Designing a nanobody against a DUF3630 domain-containing protein from Acidobacteriota

Target sequence: MNSLRRFEILIPLQFNDGTEVSDDLISDALLEIVGEFGALSYYPNSVQGRWTNEDTVYIDRNSKIVIDIQNTPENIQWMRDYKARWKEKLDQLDLWLISYEIDVF

Starting nanobody, numbered sequentially like the target: QVQLQESGGGLVQAGGSLRLSCAASGNIDPGSLMGWYRQAPGKEREFVAGILLVKPLYADSVKGRFTISRDNAKNTVYLQMNSLKPEDTAVYYCAALRGAGRPAYWGQGTQVTVSS

Co-folded model of the target and the binder:
């Protein structure tokens, strides 16, 4: 019996060139997770951070997705593949994905 | 424990509309997707539409024709089905899916039949 593992992934709300990611594309990203694992937590319009370069303020806008699933090599690999697919679909240099074991009481 | 009760199914001509309701007895966990699956005879159960907190999700086959909504005060989810096609004929099940390997809650199903 494997423990549970929490995955957290940020889906940028804009493509690399600054254009907005459509609602349909965000929905597709959520549906893949729902189809594979049943449920997720979705946090739209999260502000990830802000930084200053040469008097310009940059604001990263992301949706945050949290998924609690069985801690198996298969699920870890699926999430790695999910990240790789969506990095390409969203034309990103990288997507933020972390995970860690959890206990649910 | 949560129980789900569907209503609103029936027989309708192609191009017609139906509205399904799913009333939940009890509180649904915040992480649950509430929504609808359907199963035609001899086919696997397939996702139709669901709602996560604030975000509706739709299968491609129903986008633009079906609308899901939620009345939190009545603990009820609705599926408005417009422009119905014979291929929409199925038993429609309300579901509350839970993550972390926890059992899903399912209703008993309501028949939707779309005649050509």
């Amino acid at each position: 019996m494997n423990s549970l593992r929490r995955f957290e992934i940020l889906i940028p709300l804009q493509f690399n060139d600054g254009t907005e990611v459509s609602d349909d594309l965000i929905s597709d990203a959520l549906l893949e997770i729902v189809g594979e694992f049943g449920a997720l937590s979705y946090y739209p319009n999260s502000v990830q951070g802000r930084w200053t370069n040469e008097d310009t303020v940059y604001i990263d806008r992301n949706s945050k997705i949290v998924i609690d699933i069985q801690n198996t090599p298969e699920n870890i690999q699926w999430m790695r593949d999910y990240k790789a697919r969506w990095k390409e679909k969203l034309d990103q240099l990288d997507l933020w994905l972390i995970s860690y074991e959890i206990d649910v009481f | 424990q949560v129980q789900l009760q569907e209503s609103g199914g029936g027989l309708v001509q192609a191009g017609g509309s139906l509205r399904l309701s799913c009333a939940a007895s009890g509180n649904i966990d915040p992480g649950s997707l509430m929504g609808w699956y359907r199963q035609a005879p001899g086919k696997e159960r397939e996702f139709v539409a669901g709602i996560l907190l604030v975000k509706p999700l739709y299968a491609d086959s129903v986008k633009g024709r079906f609308t899901i909504s939620r009345d939190n005060a009545k603990n009820t989810v609705y599926l408005q089905m417009n422009s119905l096609k014979p291929e929409d004929t199925a038993v429609y099940y309300c579901a509350a899916l839970r993550g972390a390997g926890r059992p899903a809650y399912w209703g008993q199903g309501t028949q939707v039949t779309v005649s050509s």

All structures and binding effects described here are computed, not measured.

1. Problem: The starting binder, the first reference, has no reliable placement on the target and so no contacts to assign. What does G31→N + G99→F + G101→F do in its CDR1 and CDR3 loops? Solution: The variant is predicted to be damaging. It too lacks a dependable binding position, despite the two added aromatic rings.

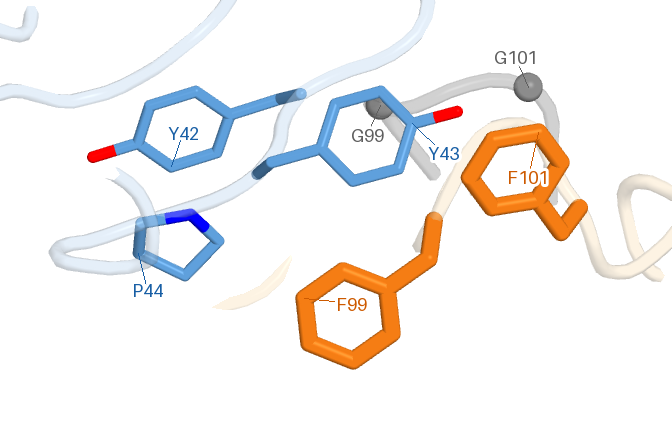
G99→F and G101→F are shown with target Y42, Y43 and P44, the old binder overlaid on the new pose (old side chains gray, new ones orange, target residues blue). Dashes in these pictures mark polar contacts in a single prediction; only those that persist from model to model count as bonds in the text.

2. Problem: Binder P56 and L57 in CDR2 and R98 in CDR3 have no established partners. How does P56→V + L57→Y + R98→H compare? Solution: The predicted effect is negative. Placement stays uncertain, so no contact explains the decline.

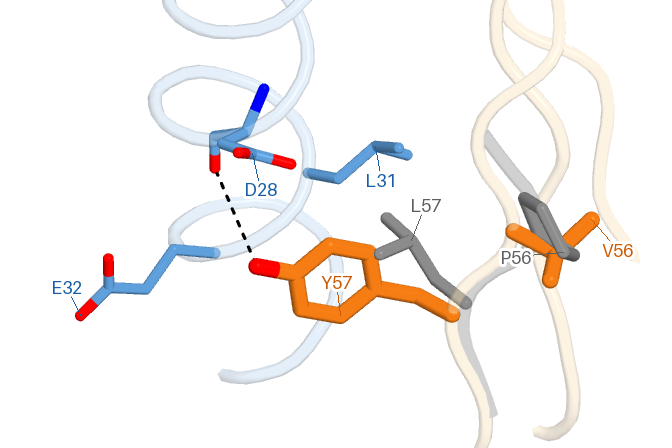
L57→Y and P56→V appear with target D28, L31 and E32, the old binder overlaid on the new pose.

3. Problem: What follows from L33→Y + L57→I + A104→G, one swap in each loop of the still unplaced binder? Solution: This combination is predicted to be damaging. No convincing complex emerges, and the three swaps cannot be judged separately.

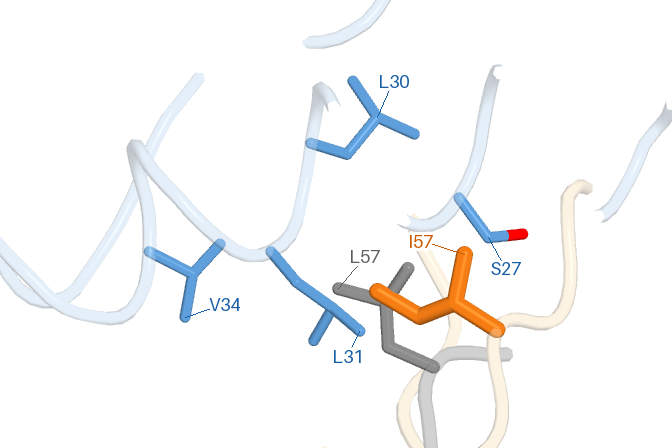
L57→I is drawn with target S27, L30, L31 and V34.

4. Problem: Binder L33 in CDR1 and V54 and Y58 in CDR2 have no known contacts. What does L33→G + V54→W + Y58→N bring? Solution: Again the predicted effect is negative. Shifting bulk among these positions leaves the binding position unresolved.

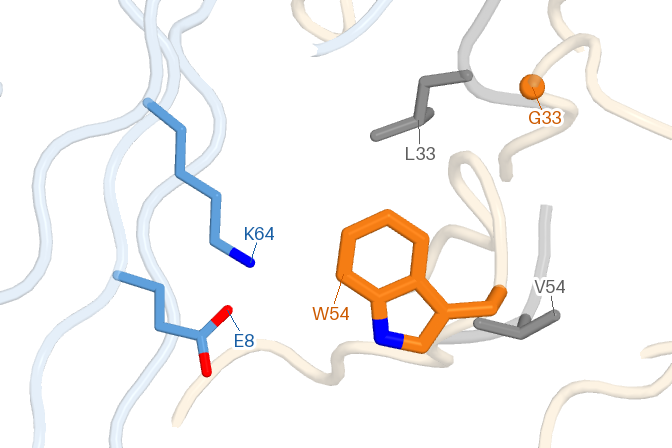
V54→W and L33→G appear with target E8 and K64, the old binder overlaid on the new pose.

5. Problem: With the reference's contacts still undefined, how does the binder respond to G31→S + L57→K + L97→A? Solution: The swaps are predicted to be damaging. Two leucines give way to a charged side chain and a small one, but without a trustworthy model the cause is unclear.

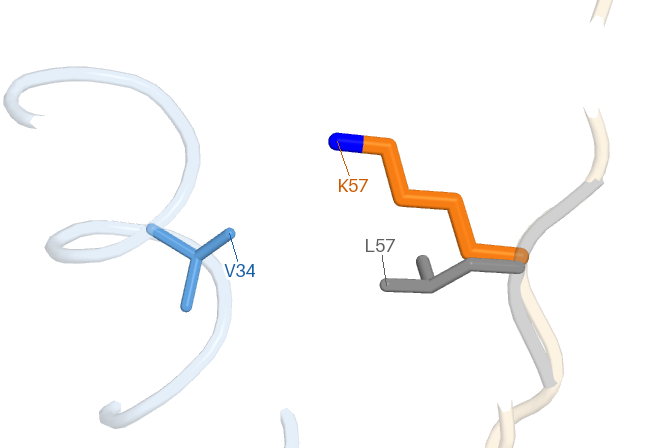
L57→K is shown with target V34, the old binder overlaid on the new pose.

6. Problem: L97→K + R98→Q + A100→L changes only CDR3, at binder residues with no assigned partners. What is the result? Solution: The predicted effect is negative. Moving the positive charge back one position and enlarging residue 100 yields no settled interface.

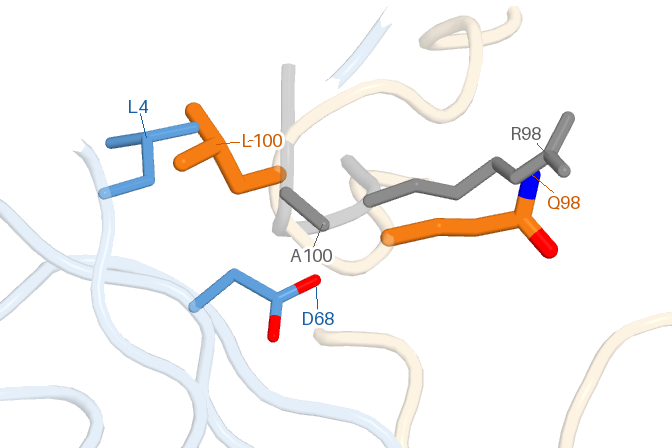
A100→L and R98→Q appear with target L4 and D68, the old binder overlaid on the new pose.

7. Problem: L57→I + L97→D + A100→L puts an acid at binder position 97 and repeats two earlier swaps, all at sites without defined contacts. How does it fare? Solution: It is predicted to be damaging and cannot be placed reliably. The starting design remains the reference.

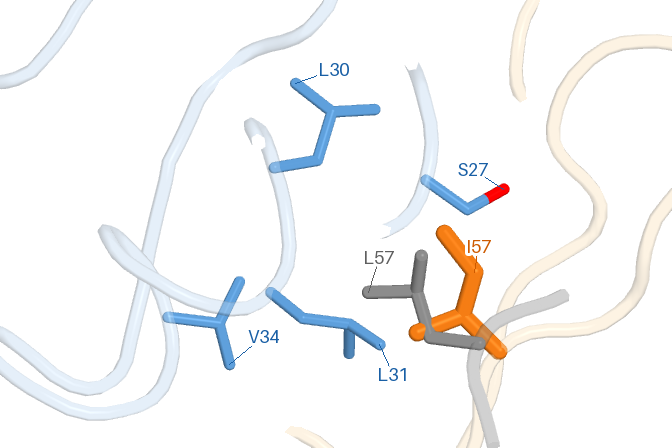
L57→I is drawn among target S27, L30, L31 and V34.

8. Problem: Binder G31, L97 and G99 have no established contacts either. What does G31→N + L97→T + G99→F do? Solution: The predicted effect is strongly positive, and this variant becomes the reference. A credible interface appears. Binder N31 hydrogen-bonds to the backbone of target Y42 through both its backbone and its side chain, and rests against target Y43. Binder F99 grazes target S41 and D68, while T97 has no steady partner. Asparagine plausibly suits the exposed backbone of a target strand. Yet variant 1 also carried N31 and F99, so that pair is not sufficient: threonine at 97, keeping G101, or both also seem to matter here.

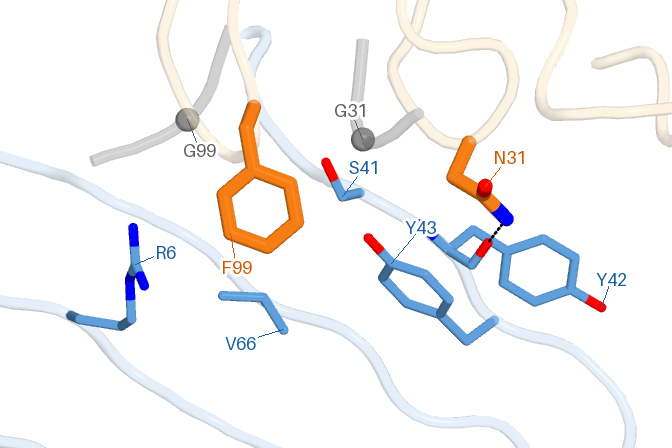
G31→N and G99→F are shown with target R6, S41, Y42, Y43 and V66, the old binder overlaid on the new pose.

9. Problem: Binder N31 holds target Y42 and Y43. Binder A100 makes backbone hydrogen bonds to target S41 and D68 and lies against I67, while G101 skims target A39, L40 and D68. What does N31→V + A100→Y + G101→S do? Solution: It is predicted to be severely damaging, and the model no longer settles on a position. Valine cannot make asparagine's side-chain hydrogen bond, and tyrosine may crowd the close backbone approach at 100.

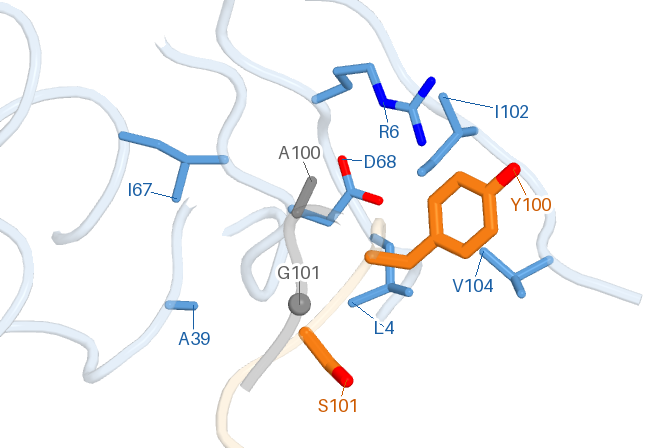
A100→Y and G101→S appear on the earlier design's pose with target residues including L4, R6, I67 and D68.

10. Problem: Binder D29 lightly touches target S41 and Y43, binder S32 hydrogen-bonds to target S41, and binder F99 brushes target S41 and D68. How does D29→W + S32→F + F99→V compare? Solution: The predicted effect is strongly negative, with no dependable complex left. One possible cause is that phenylalanine at 32 puts a large ring where a small hydrogen-bonding side chain sat.

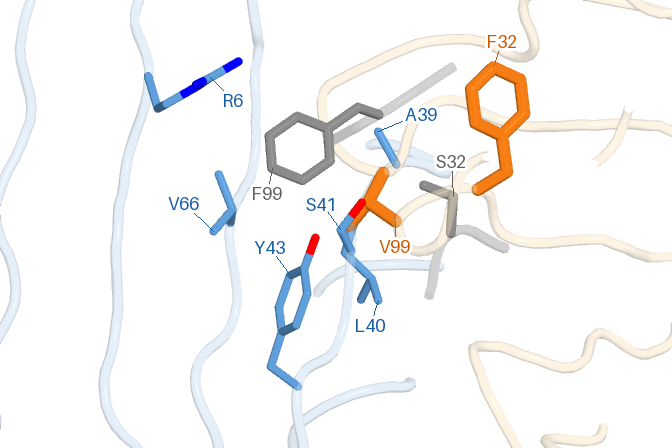
F99→V and S32→F appear on the earlier design's pose with target R6, A39, L40, S41, Y43 and V66.

11. Problem: Binder L53 rests on target P44. Binder K55 forms a salt bridge with target D23, hydrogen-bonds to its backbone and to S27, and lies along I26, L30 and Y42. Binder G101 has only faint contacts with target A39, L40 and D68. What comes of L53→D + K55→H + G101→F? Solution: The variant is predicted to be advantageous, and all three swaps enter the reference. Binder D53 only grazes target P44. H55 gives up target D23 but keeps the S27 hydrogen bond and the contacts with I26, L30 and Y42. F101 now reaches target L4, D68 and V104. Its added nonpolar contact may outweigh the lost salt bridge, although no swap is tested alone.

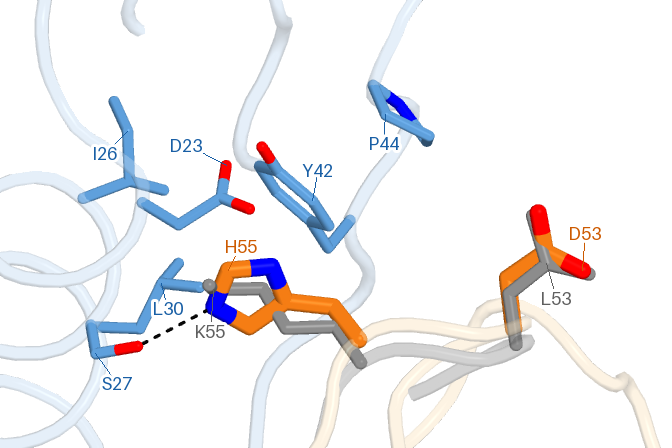
K55→H and L53→D are drawn with target D23, I26, S27, L30, Y42 and P44.

12. Problem: Binder L33 touches target V34 and pairs its backbone with target L40. Binder L57 lies on the target helix at S27, L30 and L31, and A100 sits against target L40, V66, I67 and D68. What does L33→M + L57→T + A100→R do? Solution: It is predicted to be highly damaging, and the placement becomes unreliable. Threonine probably covers the helix's leucines less well, and arginine may be too long for the site at 100, even with acidic target D68 nearby.

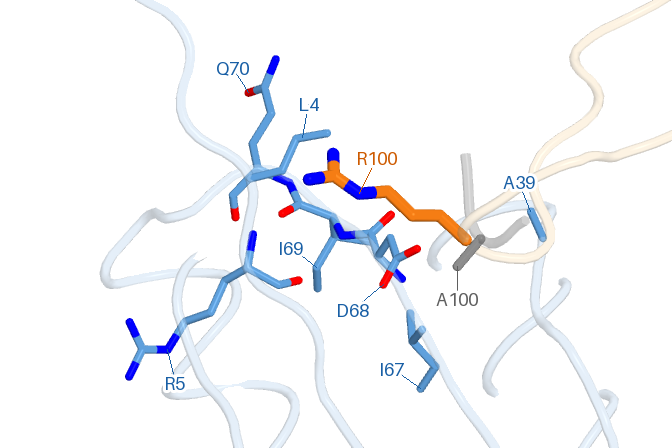
A100→R appears on the earlier design's pose with target residues including L4, R5, I67 and D68.

13. Problem: Binder S32 hydrogen-bonds to target S41. Binder F99 makes glancing contacts with target R6, A39, L40, S41 and D68, and R102 with target F37 and A39. What is the effect of S32→D + F99→L + R102→K? Solution: The predicted effect is positive, and the variant becomes the reference. Binder D32 keeps the bond to target S41, L99 nestles against target L40, S41 and V66, and K102 just brushes target A39. Binder A100 loses target I67, and F101 loses target L4. Leucine may fit this strand surface better than a rigid ring, though the gain belongs to all three swaps together.

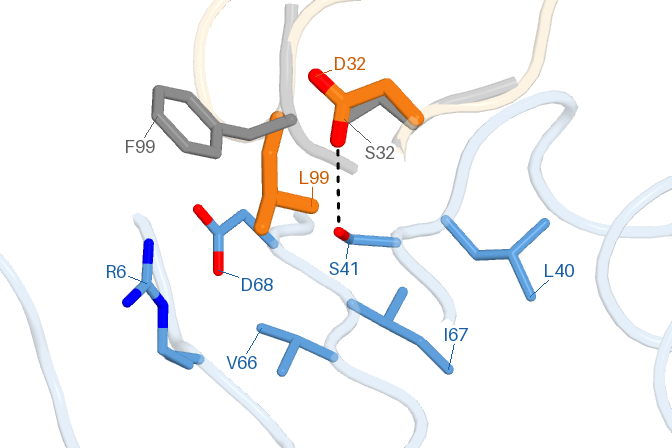
F99→L and S32→D are drawn with target R6, L40, S41, V66, I67 and D68.

14. Problem: Binder L52 contacts target L30, L40 and Y42, and L99 contacts target L40, S41 and V66. Binder A100 touches target D68 and bonds to it through its own backbone. How does L52→V + L99→F + A100→N fare? Solution: The predicted effect is strongly negative. The shorter V52 no longer reaches target L30, and F99 only skims target S41 and D68. Binder F101 trades target V104 for L4, and L57 gains target V34. N100 hydrogen-bonds to target S41 and D68 and touches V66 and I67, but these additions apparently do not make up for looser nonpolar packing.

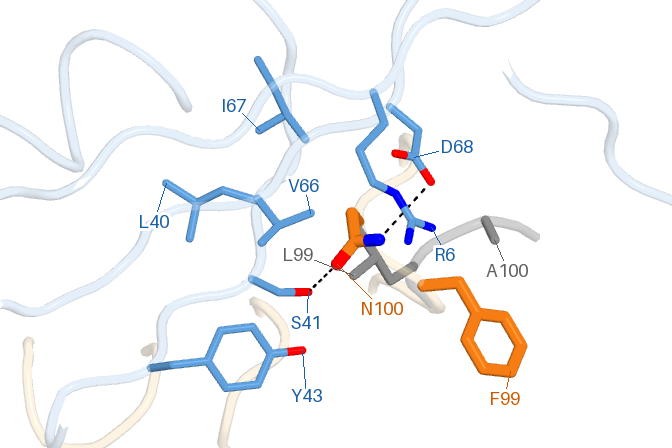
A100→N and L99→F appear with target residues including L40, S41, V66 and D68, the old binder overlaid on the new pose.

15. Problem: Binder P56 grazes target S27, while L99 and A100 sit on the target strands as before. What does P56→T + L99→F + A100→N do? Solution: This variant is predicted to be severely damaging. Binder T56 still grazes target S27, F99 keeps only a faint touch on target D68, and N100 bonds to target S41 and D68. Binder Y37 gains a hydrogen bond to target G38, and L57 reaches target V34. However, N31's side chain and L33's backbone lose their bonds to the backbones of target Y42 and L40, respectively. Weaker strand pairing may contribute to the decline.

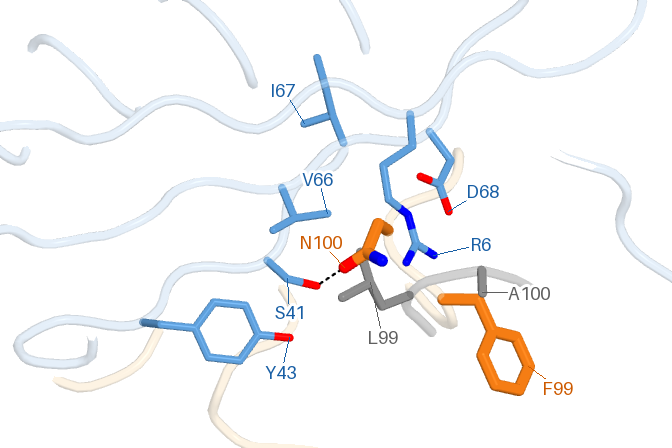
A100→N and L99→F appear with target residues including S41, Y43, V66 and D68, the old binder overlaid on the new pose.

16. Problem: Binder R98 has no lasting target contact, L99 lies on target L40, S41 and V66, and A100 holds target D68. What about R98→G + L99→F + A100→N? Solution: The predicted effect is negative. Binder G98 has no partner either, F99 and N100 merely brush target D68, and F101 leaves target V104. All three variants with F99 and N100 lose leucine's close fit at 99, a plausible common cause, though the two swaps are never separated on this reference.

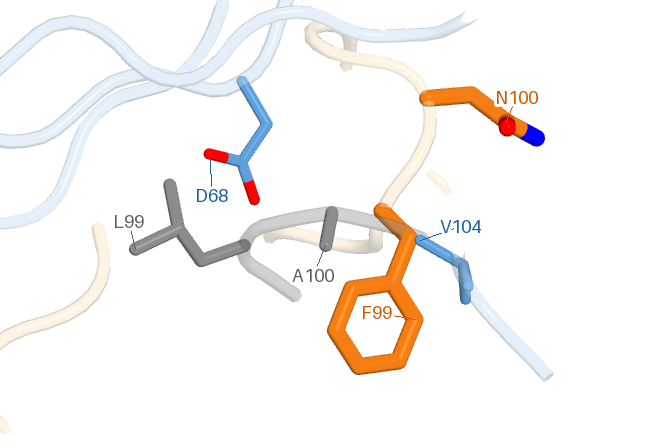
A100→N and L99→F appear with target D68 and V104, the old binder overlaid on the new pose.

17. Problem: Binder D32 hydrogen-bonds to target S41, D53 rests on target P44, and P56 lightly touches target S27. How does D32→S + D53→I + P56→R compare? Solution: It is predicted to be highly damaging. Binder S32 and I53 keep the same partners, and R56 has none. Binder Y37, H55 and A100 gain hydrogen bonds to target G38, Y42 and S41, respectively, while L33 loses its backbone pairing with target L40. The contacts do not explain so large a drop. As in variant 15, removing proline 56 accompanies the loss of that pairing, so it may help shape the binder.

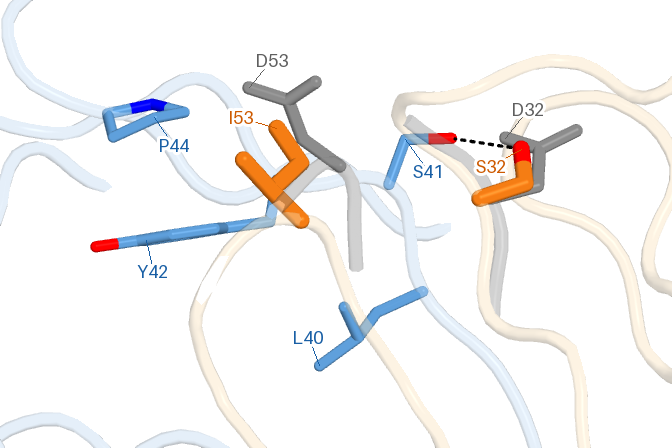
D32→S and D53→I are drawn with target L40, S41, Y42 and P44.

18. Problem: Binder L52 covers target L30, L40 and Y42, L57 covers target S27, L30 and L31, and L99 covers target L40, S41 and V66. What results from L52→Q + L57→E + L99→V? Solution: The predicted effect is strongly negative, and no credible placement remains. Glutamine and glutamate are probably too polar for the target's leucines, and valine has less reach at 99.

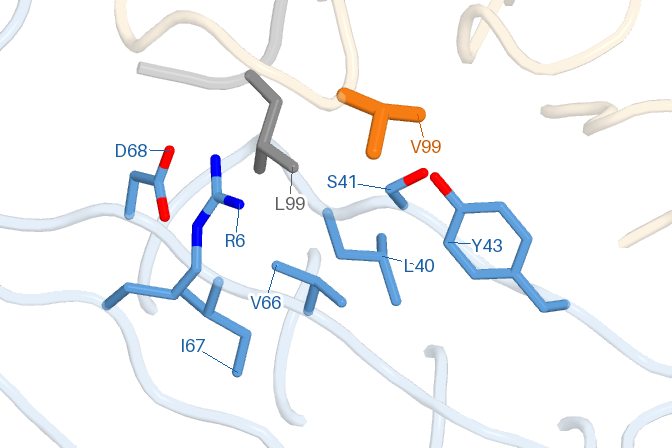
L99→V appears on the earlier design's pose with target residues including L40, S41, V66 and D68.

19. Problem: Binder N31 hydrogen-bonds to target S41 and Y42 and leans on Y43. Binder D32 bonds to target S41, and L57 lies on target S27, L30 and L31. What does N31→M + D32→S + L57→H do? Solution: The swaps are predicted to be severely damaging, leaving the binding position uncertain. Serine at 32 appears in earlier references, so likelier causes are the lost amide at 31 and a polar ring facing the helix's leucines.

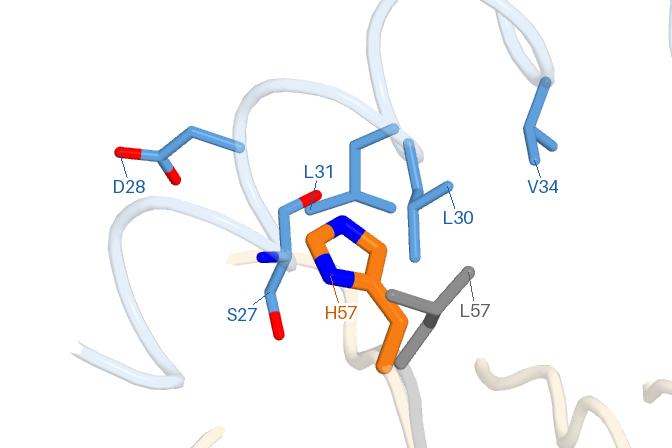
L57→H appears on the earlier design's pose with target S27, D28, L30, L31 and V34.

The best design is variant 13, which carries G31→N + S32→D + L53→D + K55→H + L97→T + F99→L (glycine at the start) + G101→F + R102→K. It is predicted to be far better than the starting binder, with moderate confidence in its interface.

Final sequence: QVQLQESGGGLVQAGGSLRLSCAASGNIDPNDLMGWYRQAPGKEREFVAGILDVHPLYADSVKGRFTISRDNAKNTVYLQMNSLKPEDTAVYYCAATRLAFKPAYWGQGTQVTVSS

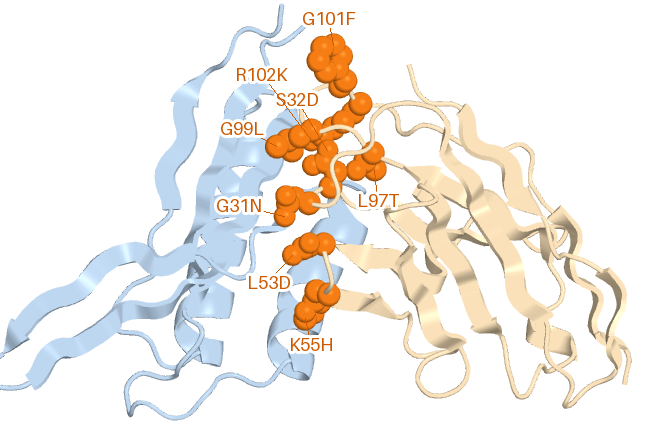
The whole final complex is shown with the target pale blue, the binder pale orange, and side chains that differ from the start as orange spheres.

The predictions favor a binder that pairs with the target strand at L40 to Y43 and covers the adjacent helix with nonpolar side chains. Along the strand, they favor asparagine at binder 31 for the Y42 backbone, a small hydrogen-bonding residue such as aspartate at 32 for S41, and the backbone of binder L33 against target L40. On the helix side, binder F47, L52 and L57 together cover target L30, L31 and V34. Binder H55 lies against target I26, L30 and Y42 and bonds to S27, with no apparent need for a salt bridge to D23.

In CDR3, the favored pattern is threonine at 97 beside target A39, leucine at 99 against target L40, S41 and V66, alanine at 100 with its backbone bonded to target D68, and phenylalanine at 101 on target V104. Because swaps always come in groups, these preferences are inferences. The predictions argue against nonpolar replacements for binder N31, bulk at 32, larger residues at 100, shorter or polar residues at 52 and 57, and removing P56. They also give no support to adding hydrogen bonds at the expense of close nonpolar packing or strand pairing.